Antibody mutations at the surface of a c-type cytochrome

The surface this antibody Fv covers consists mostly of loops rich in glycine, proline and valine, together with helical segments that carry a few charged side chains. It belongs to a c-type cytochrome from Pseudomonadota.

Target sequence: MKPLLTSLLLAAAMLAGQAHASAELAQKNNCLACHSVDKKVVGPAFKDIAAKYKGQNVQAKLEEKVKKGGSGSFGPVPMPPNPQVSDADLKTLVKWILSQ

Starting Fv: VH: QVQLVQSGAEVKKPGSSVKVSCKASGGTFSLEAFGWVRQAPGQGLEWVGSVFILPGFRNYARKFQGRVTITADKSSNIAYMELTSLRFEDTAVYYCARLNTEYSTSPGKPGSISMDVWGQGTTVTVSS VL: QSALTQPPSASGSPGQSVTISCTGTYNDIGKYNYVSWYQQHAGKVPKLMIFEVSKRASGVPDRFSGSKSGNTASLTVSGLQAEDEADYYCSSYNIDEYIFVFGGGTKLTVL

Co-folded model of the target and the binder:
């Protein structure tokens, strides 16, 4: 009972910490100015992005789109490039977006 | 309802500049995008340029590149179009229009963009 | 950048149908579905009628319809009425370059 309960609490804390850090990365990199998790702002909601690509292997494609910017995947509004985002943060951020 | 009210008519000399204002109300200005379209007397509509405010993206028709600057003041909810080195052929009514954009969650469908709300127009006359 | 080609004029009798064409390049019209149509009565501001090739703007009667085939978009006005007499402009948006292009306009006369 105690070892099993302790493992569940540690796992939950790690998932909560990863989710918080990924949301913090989105805020730090100004993604939340144009996006939100569940509603359109100027760009698509992250839930709509995740739903569109469900079951597809698009991690690398979306990393490139976030880095270089562009439009056309969802709509006509341009997304500015984000060359300041490190490759490691970019991977974490896109994985988090696709998990929504 | 978004509404667009433009500045009054201007009479300018060749070689001078004009700055037309477009005050937006009824929406959230930083989330808006605007196009500028002109119409010379007896002529058709001609796109001058556009701004997507929050992304910070601006684009201009090639013939105006280097002479036009489109800006926005979020604190006053006013978009501006400035045209420099005015010529007689720049005489026109200048319109601002809201760009209404939608995205699509459907595979292969790119969404939409259109000029759905128009200002009343600003007449700019270039004469000596 | 190129202008879209429209006939300079079109006409029809009340109750008839008129179709106005709008021809561009593949990059203007054929490649994407960002075609819009605007109505402008004399001395008035333009009004959006059709967007996304065939979608009617709010409050536009269903006798206005849009379509495209290849690099040509079309506006059809059926059941023509006197108030339809106006100038009509097509436009396209090129998402690759973020530019708009207008057609030269068509003066529609109701006979």
């Amino acid at each position: 009972m105690k070892p099993l309960l302790t493992s569940l609490l540690l796992a939950a804390a790690m998932l909560a910490g990863q989710a918080h850090a990924s949301a913090e990365l989105a805020q730090k990199n100004n993604c939340l100015a144009c996006h939100s998790v569940d509603k359109k702002v100027v760009g698509p909601a992250f839930k709509d992005i995740a739903a569109k690509y469900k079951g597809q292997n698009v991690q690398a494609k979306l990393e490139e789109k976030v880095k270089k910017g562009g439009s056309g995947s969802f709509g006509p509004v341009p997304m500015p490039p984000n060359p300041q985002v490190s490759d490691a943060d970019l991977k974490t951020l896109v994985k988090w977006i696709l998990s929504q | 309802q978004v509404q667009l009210v433009q500045s009054g008519a201007e009479v300018k000399k060749p070689g001078s500049s004009v700055k037309v204002s477009c005050k937006a109300s009824g929406g959230t200005f930083s989330l808006e995008a605007f196009g500028w379209v002109r119409q010379a007397p007896g002529q058709g509509l001609e796109w001058v340029g556009s701004v997507f405010i929050l992304p910070g993206f601006r684009n201009y028709a090639r013939k105006f590149q280097g002479r036009v600057t489109i800006t926005a003041d979020k604190s006053s909810n006013i978009a501006y179009m400035e045209l420099t080195s005015l010529r007689f052929e720049d005489t026109a009514v200048y319109y601002c229009a809201r760009l209404n954009t939608e995205y699509s969650t459907s595979p292969g469908k790119p969404g939409s963009i259109s000029m759905d709300v128009w200002g009343q127009g600003t007449t700019v006359t270039v004469s000596s | 950048q190129s202008a879209l080609t429209q006939p300079p004029s079109a006409s029809g009798s009340p109750g008839q149908s008129v179709t106005i064409s709008c021809t561009g390049t593949y990059n203007d019209i054929g490649k994407y579905n960002y075609v819009s149509w605007y109505q402008q009565h004399a001395g008035k501001v333009p009004k959006l009628m059709i967007f996304e090739v065939s979608k009617r703007a709010s409050g536009v009667p269903d006798r206005f319809s849009g379509s495209k085939s290849g690099n040509t978009a079309s506006l059809t006005v059926s059941g023509l009425q006197a108030e339809d007499e106006a100038d009509y402009y097509c436009s396209s948006y090129n998402i690759d370059e973020y530019i708009f292009v207008f057609g030269g306009g068509t003066k529609l006369t109701v006979l």

All structures and effects on binding are computed, not measured, and reflect a structure predictor's assessment of the interface. Numbering runs sequentially along each chain. Antibody residues are marked VH or VL, and unmarked residues belong to the target. Each mutant is made from the running best, initially the starting Fv, and compared with it.

1. VH Phe52 rests against the target's Val77 and Pro78, and VH Leu54 against Cys34 and Val42. What do VH p.Phe52Tyr and p.Leu54Tyr, both in CDR-H2, do together? Prediction: Computed binding goes down sharply, and the Fv has no reliable placement. Both sites face nonpolar groups, so burying new hydroxyls or fitting a ring in place of leucine may be costly.

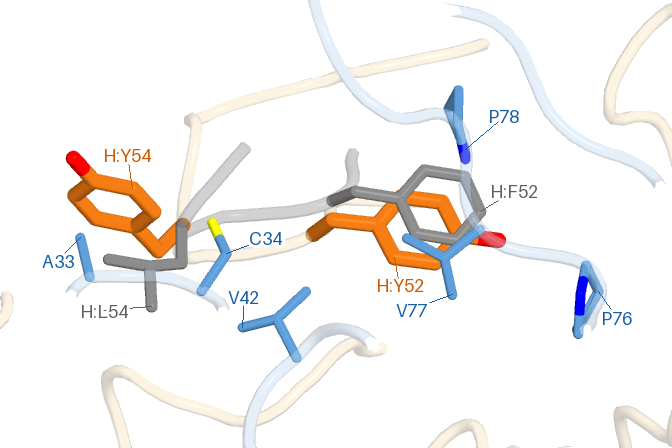
VH p.Phe52Tyr and p.Leu54Tyr near Cys34, Val42, Val77 and Pro78, with old side chains gray, new ones orange and target residues blue. In every panel, a dashed line is a polar contact in that particular model; some don't hold up in repeat predictions, and the text doesn't count them.

2. VH Pro55 in CDR-H2 touches Val42, while VH Thr105 in CDR-H3 touches Asp48. How does a mutant with VH p.Pro55Ala and p.Thr105Ile fare? Prediction: It underperforms in silico, and its contacts are uncertain. Removing proline may loosen CDR-H2, or isoleucine may fit poorly beside Asp48, but the two effects cannot be separated.

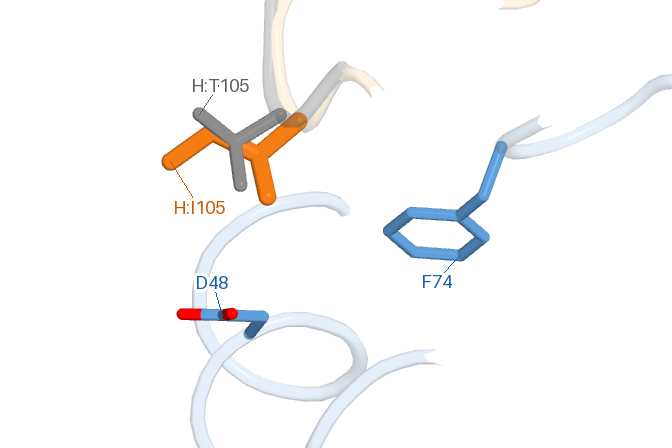
VH p.Thr105Ile beside target Asp48 and Phe74.

3. VH Tyr103 in CDR-H3 lies against Lys40, Pro44, Asp48 and Phe74, hydrogen bonding to Asp48 and the Ala45 backbone. VL Tyr93 in CDR-L3 touches Pro76 and bonds to its backbone, and VH Leu54 meets Cys34 and Val42. What follows from VH p.Leu54Tyr, VH p.Tyr103Glu and VL p.Tyr93Met? Prediction: The set is expected to reduce affinity greatly. No dependable pose emerges. Losing both tyrosines' rings and hydroxyls is a plausible cause, as is bringing a negative charge near Asp48.

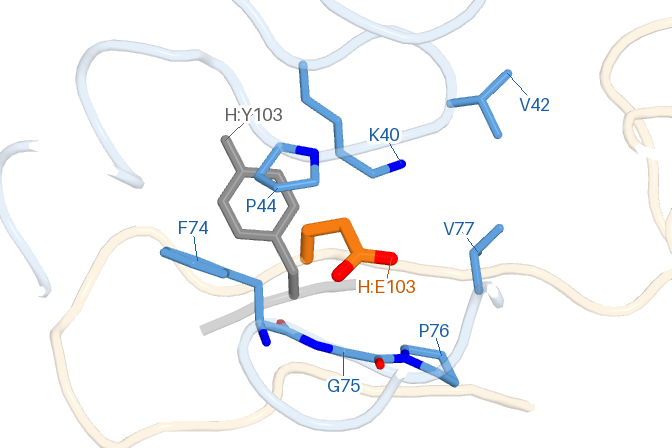
VH p.Tyr103Glu among target Lys40, Pro44 and Phe74.

4. In CDR-H3, VH Thr101 touches Pro76 and Val77 and hydrogen bonds through its backbone to Lys40, while VH Thr105 meets Asp48. What is the effect of VH p.Thr101Arg with p.Thr105Gly? Prediction: The pair is predicted to be strongly deleterious, leaving the binding geometry unresolved. Arginine may put charge against a nonpolar patch, and glycine may make the loop too flexible.

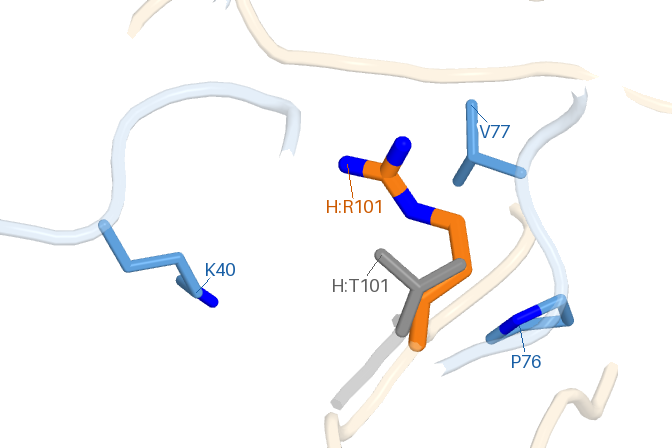
VH p.Thr101Arg with target Lys40, Pro76 and Val77.

5. VH Thr101 still sits by Lys40, Pro76 and Val77. What does VH p.Thr101Trp do alone? Prediction: Computed binding goes up, and this mutant becomes the running best. Tryptophan keeps the threonine's contacts, adds packing against Lys40 and Val42, and hydrogen bonds to the Val42 backbone. Its broad indole, which carries an NH donor, probably helps by bridging the two target loops. Nearby, VH Tyr103 moves its backbone partner from Ala45 to Val42 and gains Gly43, and VH Pro55 reaches Pro80. The gain comes despite VH Glu102 losing its salt bridge to Lys40 and VH Phe52 leaving Pro78.

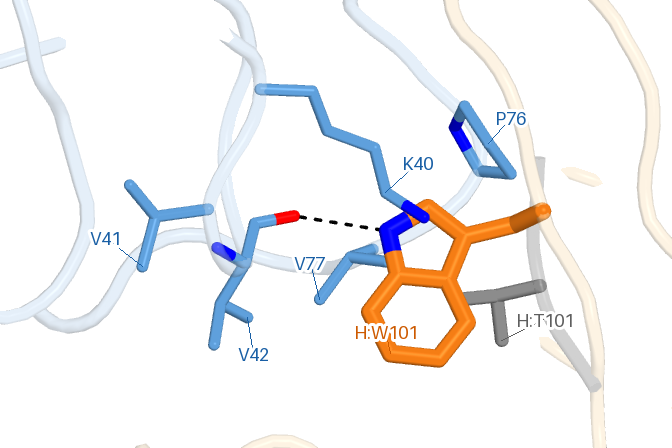
VH p.Thr101Trp amid target Lys40, Val42, Pro76 and Val77.

6. VH Phe57 in CDR-H2 contacts Pro78, VH Thr105 now meets Asp48 and Ala51, and VL Tyr34 in CDR-L1 touches Pro76. How do VH p.Phe57Lys, VH p.Thr105Leu and VL p.Tyr34Gln act together? Prediction: They are expected to enhance affinity, and all three enter the running best. Lysine retains Pro78, plausibly through its hydrocarbon stem, leucine retains Asp48, and glutamine finds no lasting partner. VH Phe52 regains Pro78, VH Pro107 reaches Gln56, and VL Tyr98 adds a hydrogen bond to the Ser71 backbone. The benefit may come from this wider settling, and no single mutation can be credited.

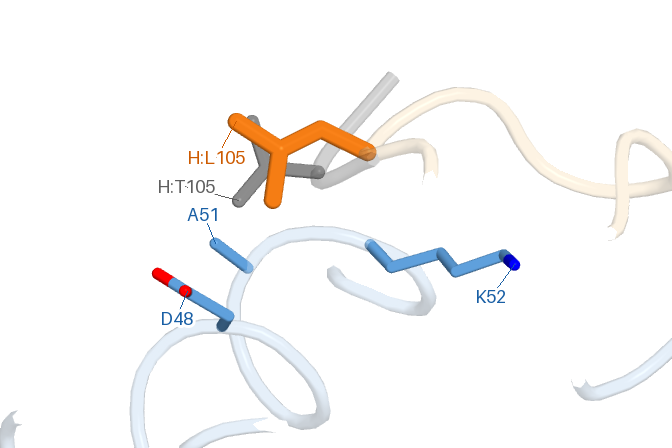
VH p.Thr105Leu near target Asp48, Ala51 and Lys52.

7. VH Ser106 in CDR-H3 only grazes Lys52. What happens with VH p.Ser106Ile? Prediction: The mutation is predicted to be neutral and is not kept. Isoleucine makes equally slight contact with Lys52, suggesting that little of its added nonpolar surface is buried.

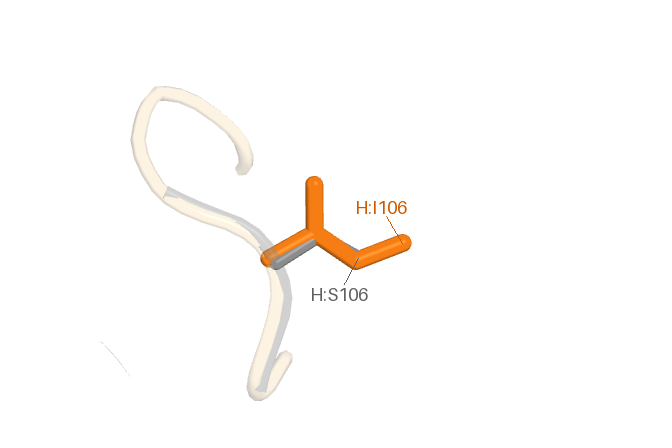
VH p.Ser106Ile, with no target residue close enough to draw.

8. VH Gly108, like VH Ser106 in the same loop, just brushes Lys52. What comes of pairing VH p.Ser106Ile with p.Gly108Gln? Prediction: Computed binding is about unchanged, so the running best stands. Isoleucine still skims Lys52, and glutamine holds no consistent contact. Both positions appear peripheral.

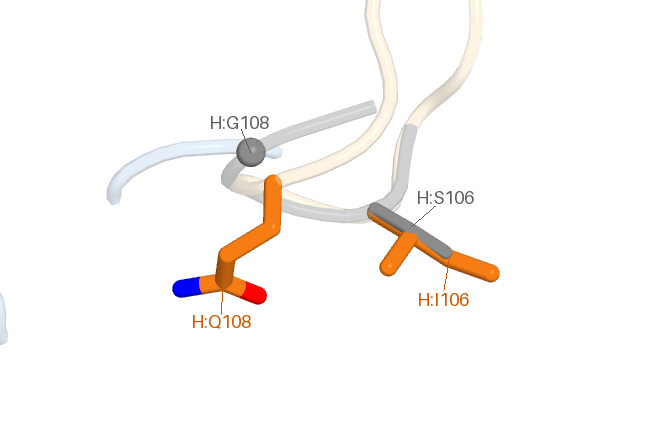
VH p.Ser106Ile and p.Gly108Gln, with no target residue within drawing range.

9. VH Trp101 spans Lys40, Val42, Pro76 and Val77, while VH Ser112, also in CDR-H3, scarcely reaches Pro76. How do VH p.Trp101Val and p.Ser112Phe affect the complex? Prediction: They are predicted to weaken binding severely, and no trustworthy pose remains. Valine lacks the indole's reach and hydrogen bond donor, which probably matters, although crowding by phenylalanine could contribute.

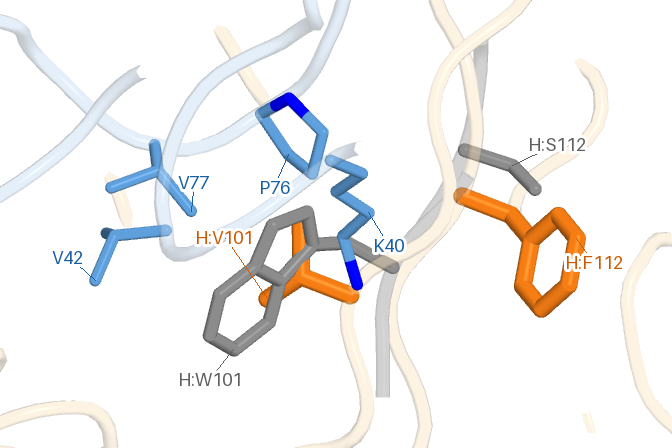
VH p.Trp101Val and p.Ser112Phe with target Lys40, Val42, Pro76 and Val77.

10. VL Ile95 in CDR-L3 lies along Gly72, Gly75 and Pro76, its backbone bonded to Ser71, and VH Trp101 bridges the Val42 and Val77 loops. What results from VH p.Trp101Leu with VL p.Ile95Ala? Prediction: This mutant underperforms by a wide margin in silico and cannot be placed with confidence. Both side chains stay nonpolar but shrink, suggesting that hydrophobicity is not enough without the size and shape to fit.

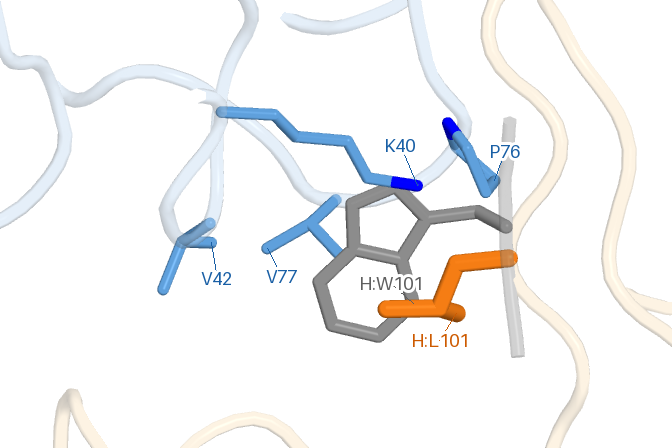
VH p.Trp101Leu near target Lys40, Val42, Pro76 and Val77.

11. VH Pro55 touches Val42 and Pro80, and VL Ile95 contacts Ser71, Gly72, Gly75 and Pro76. What about VH p.Pro55Val with VL p.Ile95Leu? Prediction: Expected affinity stays about level, and neither mutation is retained. Valine keeps Pro80 but loses Val42, and leucine gives up only Gly75. VH Leu54 also leaves Ala33, and VL Tyr98 loses its bond to the Ser71 backbone. Similarly sized nonpolar residues seem to preserve enough of the fit.

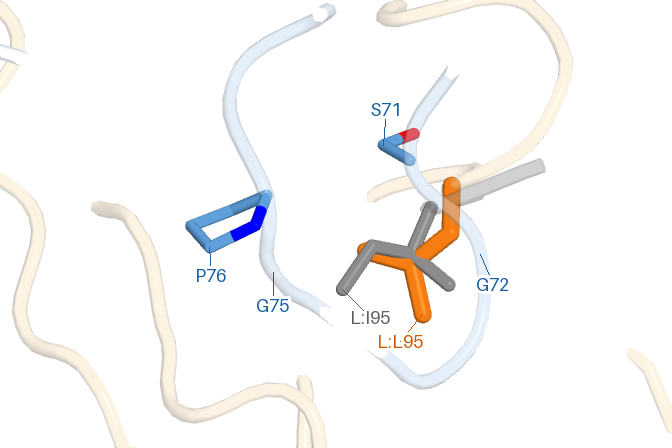
VL p.Ile95Leu alongside target Ser71, Gly72, Gly75 and Pro76.

12. In CDR-H3, VH Pro107 leans on Lys52 and Gln56, and VH Pro110 on Ser73 and Gly75. How does the interface respond to VH p.Pro107Leu and p.Pro110Ile? Prediction: Computed binding goes down steeply, with no well-defined complex. Proline restricts the backbone, so one or both may hold this long loop in a shape that suits the target.

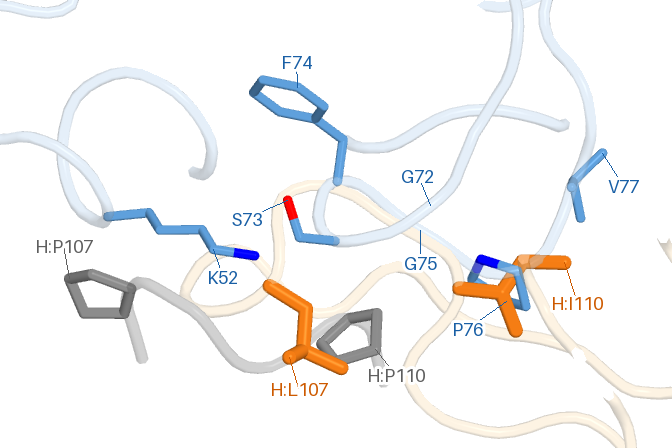
VH p.Pro107Leu and p.Pro110Ile, overlaid on the earlier design's pose, near target Lys52, Ser73 and Gly75.

13. VL Tyr98 in CDR-L3 contacts Ser71 and Pro78, hydrogen bonding to both the side chain and backbone of Ser71. VH Ser106 grazes Lys52. What do VH p.Ser106Ile and VL p.Tyr98Pro produce? Prediction: The pair is predicted to strengthen binding, and both join the running best. Isoleucine only brushes Lys52, proline hardly reaches Ser71 and Pro78, and VH Trp101 loses Pro76, so the contacts do not explain the gain. Because VH p.Ser106Ile alone is neutral in mutant 7, the proline is the likelier cause, perhaps by stiffening CDR-L3.

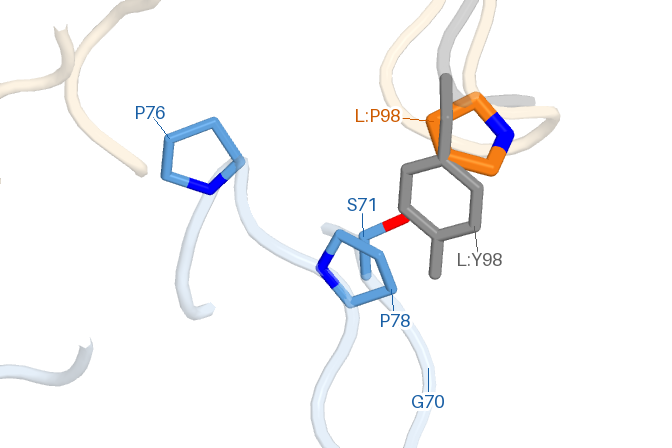
VL p.Tyr98Pro near target Ser71, Pro76 and Pro78.

14. VH Asn59 in CDR-H2 makes marginal contact with Pro78. What does VH p.Asn59Phe change? Prediction: Computed binding holds roughly steady, and the mutation is set aside. The ring does settle against Pro78, but that proline already meets VH Phe52 and VH Lys57, so further cover may add little.

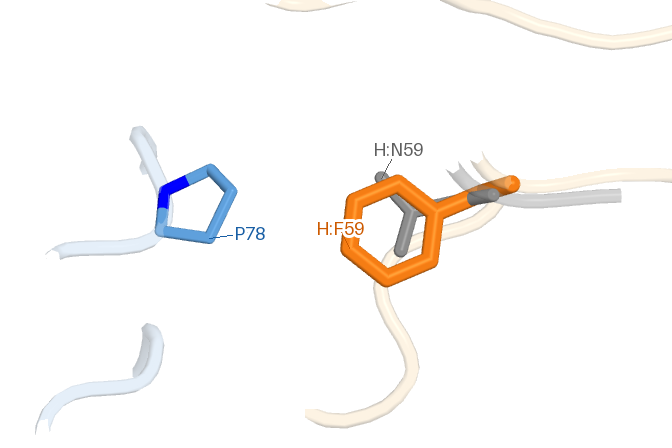
VH p.Asn59Phe beside target Pro78.

15. VH Tyr103 now nestles among Lys40, Gly43, Pro44, Gly75 and Pro76 and hydrogen bonds to the Val42 backbone. How does VH p.Tyr103Arg fare? Prediction: It is predicted to be highly deleterious, and the pose becomes uncertain. This single mutation isolates the position. Arginine probably cannot reproduce the ring's fit between the loops, and its charge may be unwelcome near Lys40.

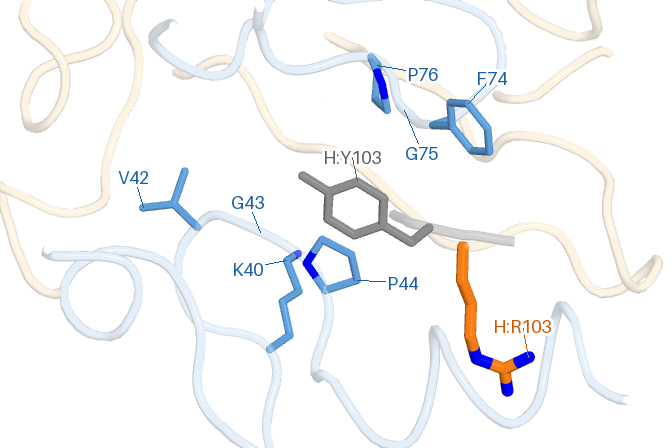
VH p.Tyr103Arg, overlaid on the earlier design's pose, among target Lys40, Val42, Pro44 and Pro76.

16. VH Ile106 skims Lys52, VH Pro107 rests on Lys52 and Gln56, and VL Tyr93 touches Pro76 and bonds to its backbone. What follows from VH p.Ile106Glu, VH p.Pro107Gln and VL p.Tyr93Phe? Prediction: Together they are expected to reduce affinity substantially, and none is kept. Glutamate only grazes Lys52, and glutamine makes faint contact with Lys52 and Gln56. Phenylalanine stays against Pro76 without the hydrogen bond, and VL Tyr32 loses Ser73. The missing hydroxyl and the missing proline are both plausible causes.

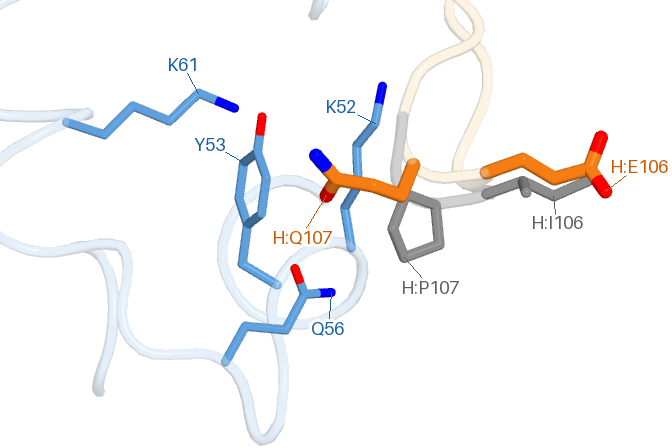
VH p.Ile106Glu and p.Pro107Gln near target Lys52, Tyr53 and Gln56.

The overall best is mutant 13, which far outperforms the starting Fv in silico, with a moderately confident predicted interface. It carries VH p.Phe57Lys, p.Thr101Trp, p.Thr105Leu and p.Ser106Ile, plus VL p.Tyr34Gln and p.Tyr98Pro.

Final Fv: VH: QVQLVQSGAEVKKPGSSVKVSCKASGGTFSLEAFGWVRQAPGQGLEWVGSVFILPGKRNYARKFQGRVTITADKSSNIAYMELTSLRFEDTAVYYCARLNWEYSLIPGKPGSISMDVWGQGTTVTVSS VL: QSALTQPPSASGSPGQSVTISCTGTYNDIGKYNQVSWYQQHAGKVPKLMIFEVSKRASGVPDRFSGSKSGNTASLTVSGLQAEDEADYYCSSYNIDEPIFVFGGGTKLTVL

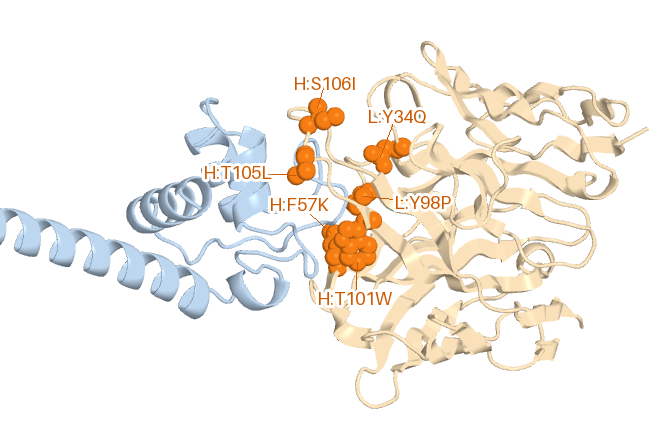
The final complex, with the target pale blue, the Fv pale orange and side chains that differ from the start as orange spheres.

Against this target, the predictions favor large aromatic side chains that also donate hydrogen bonds. VH Trp101 and VH Tyr103 each span the two target loops and bond to the Val42 backbone. Nonpolar packing surrounds them, with VH Phe52 on Val77 and Pro78, VH Leu54 on Ala33, Cys34 and Val42, and VH Ile113 and VL Tyr93 on Pro76. Medium-sized nonpolar residues suit VH position 55 and VL position 95. Proline appears favored at VL position 98, while VH Lys57, VH Leu105 and VL Gln34 are supported only as a group.

The predictions argue most directly against arginine at VH position 103. With less certainty, because the mutations come in combinations, they disfavor glutamate there, arginine or smaller aliphatic residues at VH position 101, tyrosines at VH positions 52 and 54, and replacing VH Pro107, VH Pro110 or VL Tyr93. Extra bulk at VH positions 59, 106 and 108 brings no evident computed gain of its own.